# Designing a minibinder for an Acinetobacter DUF2237 protein

The target is a DUF2237 domain-containing protein from Acinetobacter: MSIHPDPNINRLNVLGEPLSSCCFDPITGYFRNGFCHTATTDLGQHTVCAQMTSEFLNYSQKVGNDLITPFPEAGFPGLKPGDFWCICVTRWVDAYQDGYAPPIKIQACHQAALSYVPLDVLMDYAV

Its site is built largely from loops and helices, mixing aromatic side chains, charges and exposed backbone.

The starting binder has 63 residues: QKKSLKEVLEEAFARVDGPIKNYFEEKFEEALKKGDKEKFKELADKAKKYIPKPLYKYLLENQ

Backbone model:
Amino acid sequence: MSIHPDPNINRLNVLGEPLSSCCFDPITGYFRNGFCHTATTDLGQHTVCAQMTSEFLNYSQKVGNDLITPFPEAGFPGLKPGDFWCICVTRWVDAYQDGYAPPIKIQACHQAALSYVPLDVLMDYAV
Amino acid sequence: QKKSLKEVLEEAFARVDGPIKNYFEEKFEEALKKGDKEKFKELADKAKKYIPKPLYKYLLENQ
Repeated sequence: MSIHPDPNINRLNVLGEPLSSCCFDPITGYFRNGFCHTATTDLGQHTVCAQMTSEFLNYSQKVGNDLITPFPEAGFPGLKPGDFWCICVTRWVDAYQDGYAPPIKIQACHQAALSYVPLDVLMDYAV
Repeated sequence: QKKSLKEVLEEAFARVDGPIKNYFEEKFEEALKKGDKEKFKELADKAKKYIPKPLYKYLLENQ
């Protein structure tokens, strides 16, 4: 299991500023370090710090990405509305296209997300 | 376009939480090395809530 962000990938957010933490309780991130850091081995590009809503959580479960059910063996706590979590950018884009995109912590979204979604779209969901 | 089971698993779990992906990749590999078909089926059943149904069916057929 890769536990380290790729040193060759910058640590800037979508605003070009230093990447802010997403959440430490529950602790999130592809690398479980509280940041939406990424690496080339992060095929899903878990670069969007999203605030969970009931609508998004139910949508995500329906489309085959269950974020609700705890999975302690894999270190996944199960999420509730209000929790912040680093999610796959294309999962966020799918939700946006389907009308279920959750709000995001814009300062904690990694700049690599901009390869998949324009900044002005993300800014509309900034909390 | 003949993909190994490892490659199929990486693609199937690419859009899933990283630690969950790593858990399943590791456990499926262990089950295959041991020839433990019962564990493989158990893992596939656990995985179905995280992957598309066609990939779940593929996993069951290739244990």

Each mutant is made from, and compared with, the working design, meaning the best so far. All structures and binding effects are computed estimates that await experimental confirmation.

## The binder's central loop and second helix

Problem: Is A14V predicted to loosen the binder's hold?

Solution: No, the predicted hold is about the same, and alanine stays. In this loop, either residue rests against target L43 and forms a backbone hydrogen bond with target G44, so the extra bulk seems to add little.

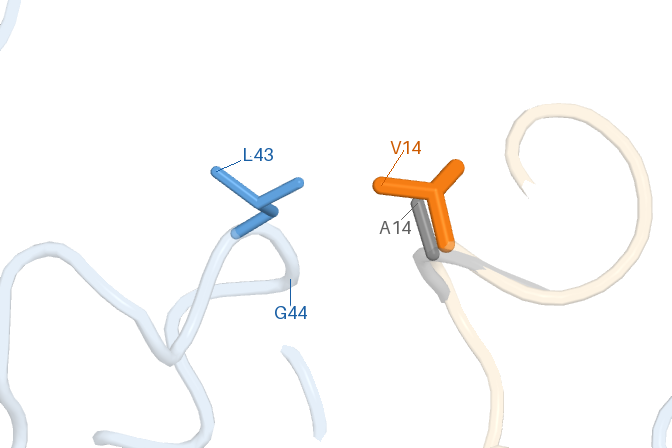
A14V beside target L43 and G44, with the old side chain gray, the new one orange and target residues blue. Only one of the repeated predictions is pictured each time, with dashes for its possible hydrogen bonds; the text counts only contacts that most of the models share.

Problem: Does the R15F, N22A mutant retain, exceed or fall short of the working design's predicted binding?

Solution: It falls short and is dropped. Binder R15, in the loop, packs against target C88 and R91, hydrogen-bonds to T90 and pairs with D94, while the binder's helical N22 touches target M1. The mutant cannot be placed reliably. Phenylalanine lacks arginine's polar tip, a plausible cause, though N22A may contribute.

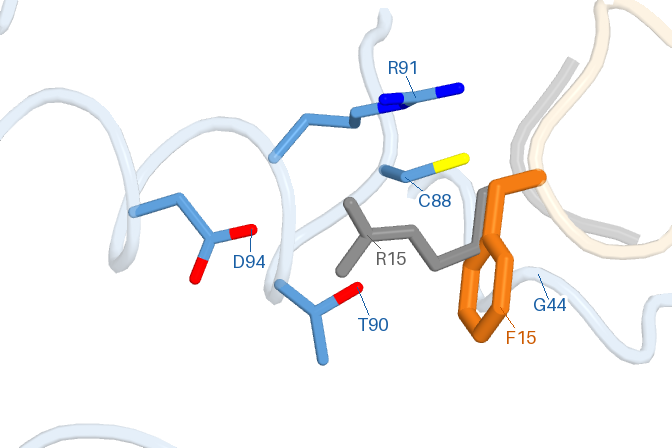
R15F with target C88, T90, R91 and D94.

Problem: Does Y23F make the modelled association less stable?

Solution: No, modelled stability is similar, and tyrosine stays. Either ring reaches from the second helix to target F71, E73 and A74, suggesting that the hydroxyl is dispensable.

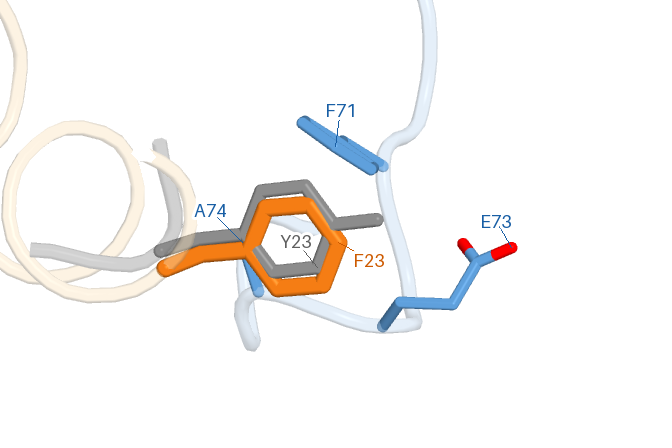
Y23F with target F71, E73 and A74.

Problem: Would Y23F with F24K help or hurt the predicted interaction?

Solution: Hurt, severely, so the pair is discarded. Binder F24 lies against target F71, and the mutant has no dependable docked position. Since Y23F alone is neutral, F24K is the likely cause, perhaps by putting a charge among clustered rings.

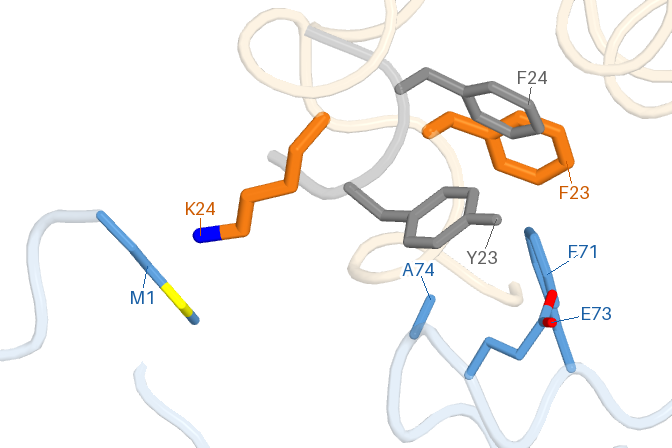
Y23F and F24K overlaid on the earlier pose, near target F71, E73 and A74.

Problem: Do R15G, V16P, K49F and Y50R together reduce the predicted hold?

Solution: Yes, greatly, and none is kept. The mutant's placement is uncertain, but chemistry suggests several costs in these binder loops. Glycine cannot bridge to target D94, proline constrains a backbone that bonds to target H46, and arginine replaces a ring resting on target F71. Binder K49 only grazes the target loop around N65.

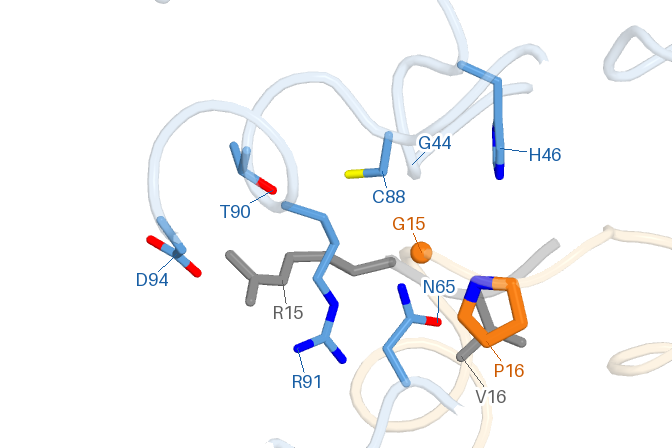
R15G and V16P with target H46, T90, R91 and D94.

Problem: With A14L, P19M, Y23K and K49S, is predicted binding retained, exceeded or reduced?

Solution: It is reduced, and the working design stands. Binder L14 keeps target L43 but loses the G44 bond, M19 adds target A74 to its R32 contact, and S49 merely brushes target G64. Binder K23 and Y50 both lose target F71, and R15 loses target C88. Thinner aromatic packing may matter, but no swap is isolated.

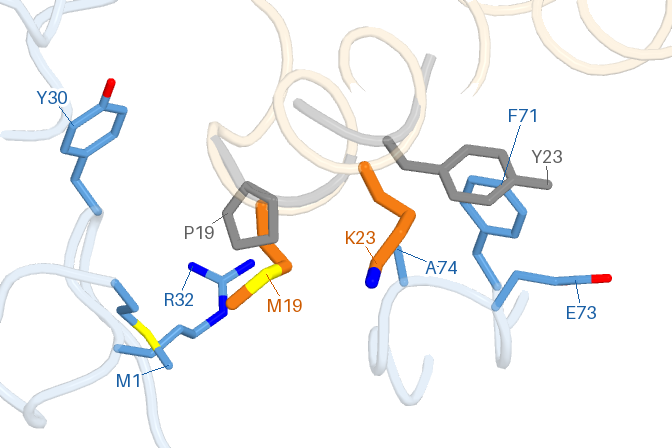
Y23K and P19M with target R32, F71, E73 and A74.

Problem: Do E10D, D17R, K21L and Y23W destabilize the modelled association?

Solution: Yes, sharply, and all are set aside. No trustworthy complex emerges. Binder D17 normally forms a salt bridge with target R32, so arginine could turn attraction into repulsion. Tryptophan might also crowd target F71, while the binder's helical E10 and K21 have little contact to lose.

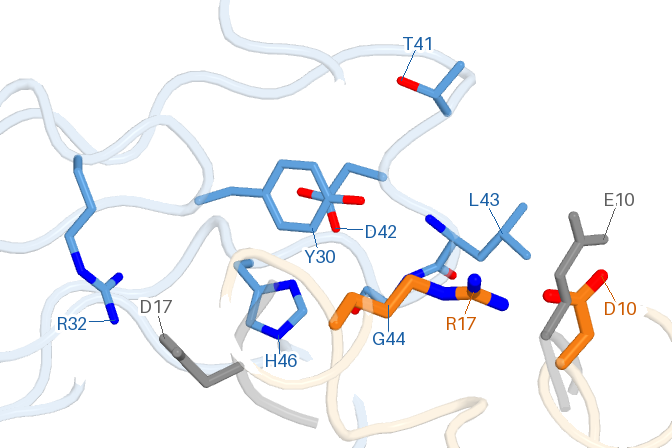
D17R and E10D overlaid on the earlier pose, near target R32, L43 and H46.

Problem: Is V16S expected to help or hurt the interaction?

Solution: Neither, really, so valine stays. The hydrogen bond to target H46 uses this loop residue's backbone and survives the swap. Binder I51 gains a backbone bond to target G64, without evident benefit.

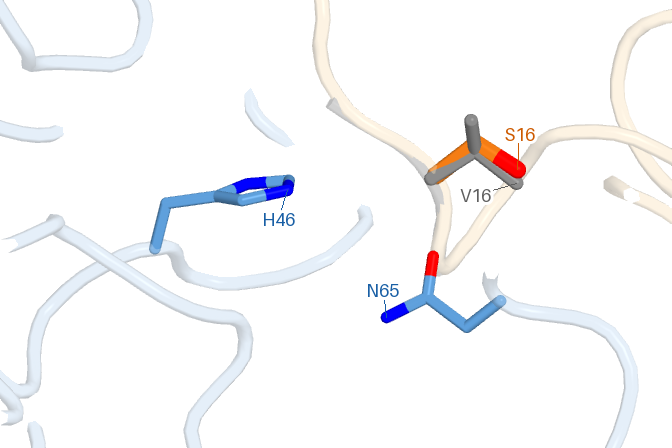
V16S with target H46 and N65.

Problem: Does A14S weaken the computed hold?

Solution: No, it is essentially unaffected, and alanine remains. Serine keeps the backbone bond to target G44 but gives up packing against L43, so that small hydrophobic contact appears expendable.

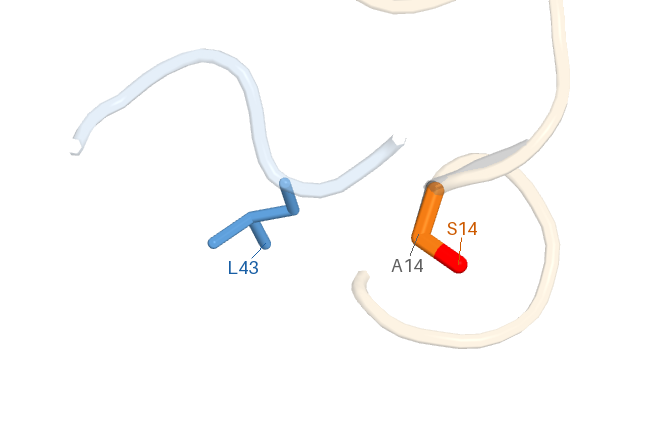
A14S beside target L43.

Problem: Does P19G match, exceed or fall short of the working design's predicted binding?

Solution: It exceeds it by far and becomes the working design. Proline, near the start of the second helix, presses against target R32, whereas glycine only skims R32 and A74. Binder D17 gains a hydrogen bond to target W85, and binder K46 meets target F71. Removing the rigid ring may let neighbouring residues settle more favorably.

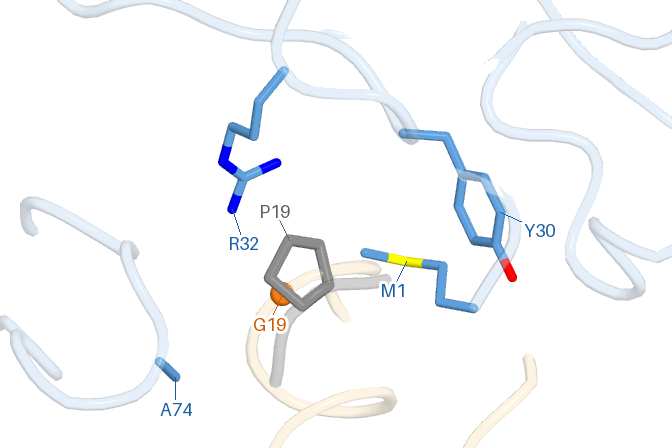
P19G with target Y30, R32 and A74.

Problem: Do A14S, I20K, K21Y and Y23S make the predicted association less stable?

Solution: Yes, much less, and they are discarded. Binder I20 nestles against target F71 and F76, with binder Y23 also covering F71. The mutant's arrangement is unresolved, but adding charge and removing a ring probably suits this hydrophobic patch poorly. A14S was tolerated earlier, and binder K21 only grazes target Y30.

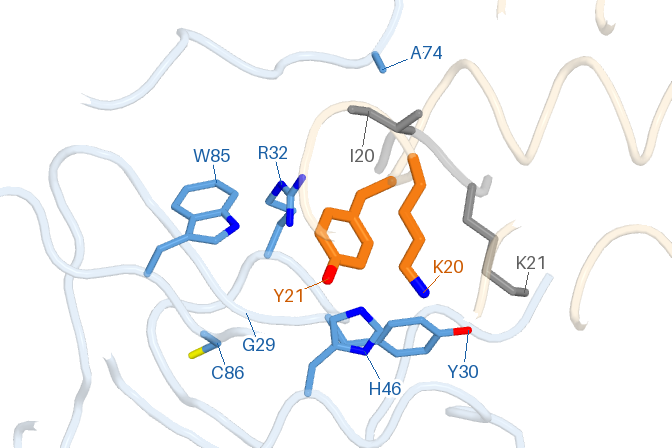
I20K and K21Y with target Y30, R32, A74 and W85.

## Behind the contact surface

Problem: Would K39A help or hurt the modelled interaction?

Solution: Neither, and lysine stays. At this position in the binder's third helix, neither residue makes lasting contact with the target.

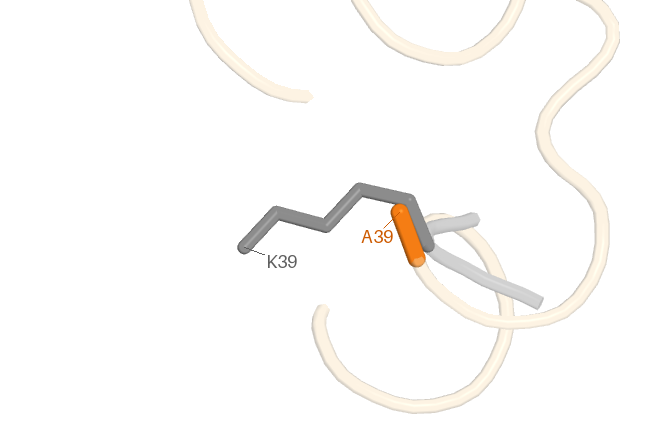
K39A, with no target residue near enough to draw.

Problem: Do K2P and A12I reduce the predicted hold?

Solution: No, it becomes firmer, and both are carried forward. Neither position, in the opening loop and first helix respectively, steadily touches the target. Elsewhere, binder K49 gains packing with target D66, while R15 loses target C88 and Y50 loses target F71. These contacts do not explain the gain.

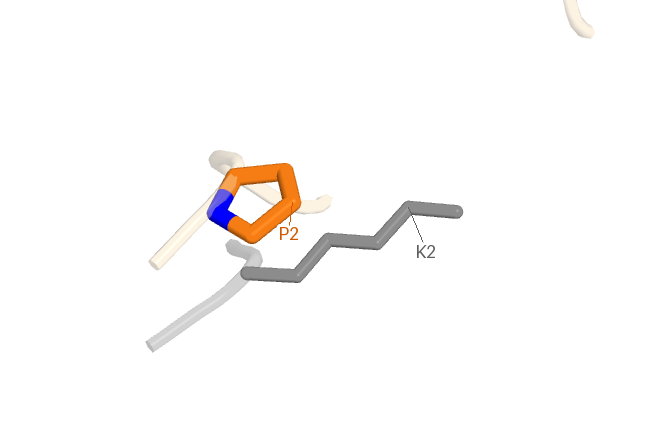
K2P, with no target residue close enough to show.

## The second helix and the target's aromatic residues

Problem: Does a mutant with G18N, G19P, I20H and K21L retain, exceed or fall short of the working design's computed binding?

Solution: It falls far short and is dropped. No reliable binding geometry is found. It reverses the favorable P19G swap and puts polar histidine where isoleucine meets target F71 and F76, and either could be costly. Binder G18 and K21 start with only glancing contacts.

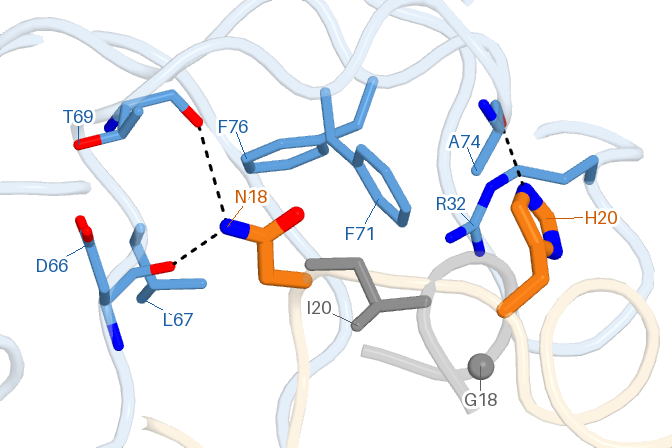
I20H and G18N with target R32, F71 and F76.

Problem: Do I20L, Y23W, F24I and K49W lower the modelled stability of the complex?

Solution: Yes, greatly, so none is adopted. The three helix swaps reshape the binder's surface against target F71, and K49W removes the charge that pairs with target D66. The new contacts are uncertain, so poor shape, lost charge or both could be responsible.

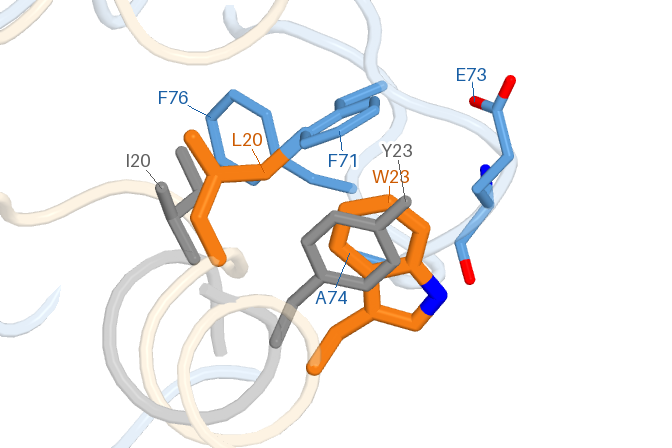
Y23W and I20L with target F71, E73, A74 and F76.

Problem: Would G18P help or hurt the predicted interaction?

Solution: Hurt, so it is not adopted. At the start of the helix, proline rests against target Y30 and H46, which glycine hardly reaches. Binder R15 also regains target C88, and binder K49 and Y50 add contacts with target D66. The added contacts leave the decline unexplained.

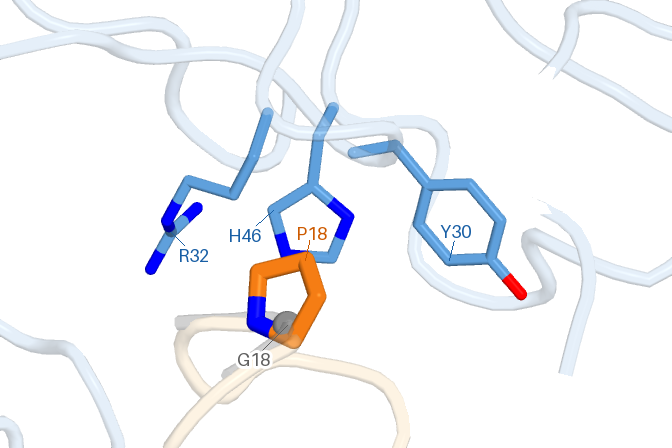
G18P with target Y30, R32 and H46.

Problem: Do Q1S, V16A, G18P and F28L together loosen the predicted hold?

Solution: No, it tightens, and all four are kept. Binder P18 again meets target Y30 and H46, and A16 preserves the backbone bond to H46. Binder positions 1 and 28 have no steady target contact. Binder K49 gains backbone bonds to target N65 and D66, and R15 regains target C88, while A14's bond to target G44 and K46's salt bridge to target E73 disappear. Since G18P alone hurts, the benefit seems to depend on one or more of its companions.

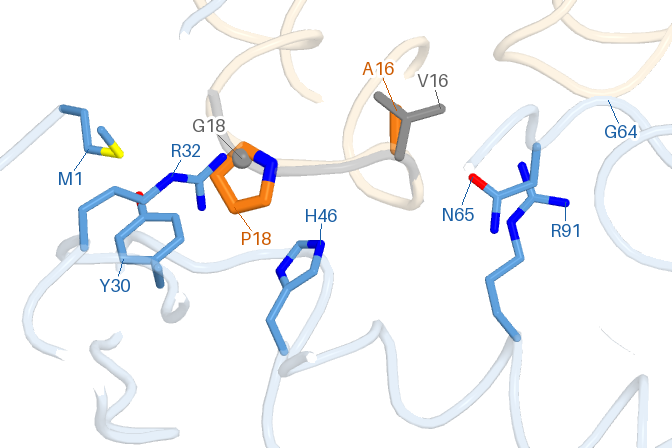
V16A and G18P with target Y30, R32, H46 and N65.

## The whole interface

The best design carries Q1S, K2P, A12I, V16A, G18P, P19G and F28L, and is predicted to bind far better than the start: SPKSLKEVLEEIFARADPGIKNYFEEKLEEALKKGDKEKFKELADKAKKYIPKPLYKYLLENQ

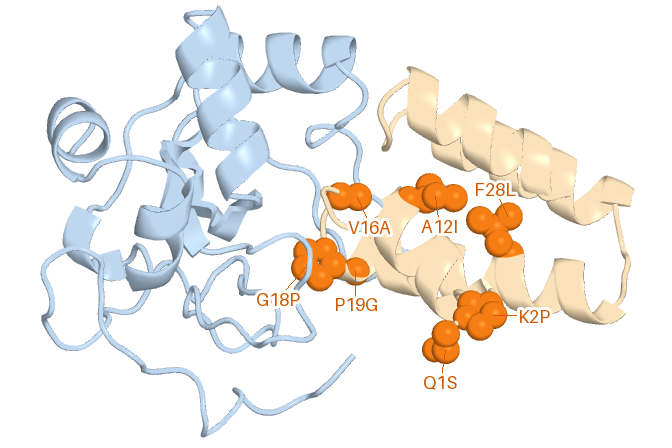
The final complex, with the target pale blue, the binder pale orange and changed side chains as orange spheres.

The predictions favor a binder loop with arginine at 15, facing target T90 and D94, and aspartate at 17, facing target R32 and W85. Binder positions 14 and 16 tolerate modest side chains, polar or not. Glycine is strongly preferred to proline at 19, whereas proline at 18 succeeds only alongside other swaps.

Around target F71 and F76, the favored binder has isoleucine at 20, tyrosine or phenylalanine at 23, and phenylalanine at 24. Binder K49 pairs with target D66, while the backbone at 49 and 51 bonds to target G64 through D66.

The predictions argue against lysine in the hydrophobic cluster, reshaping that cluster wholesale, and removing or reversing the loop's charges, although each of these warnings rests on mutants with several swaps.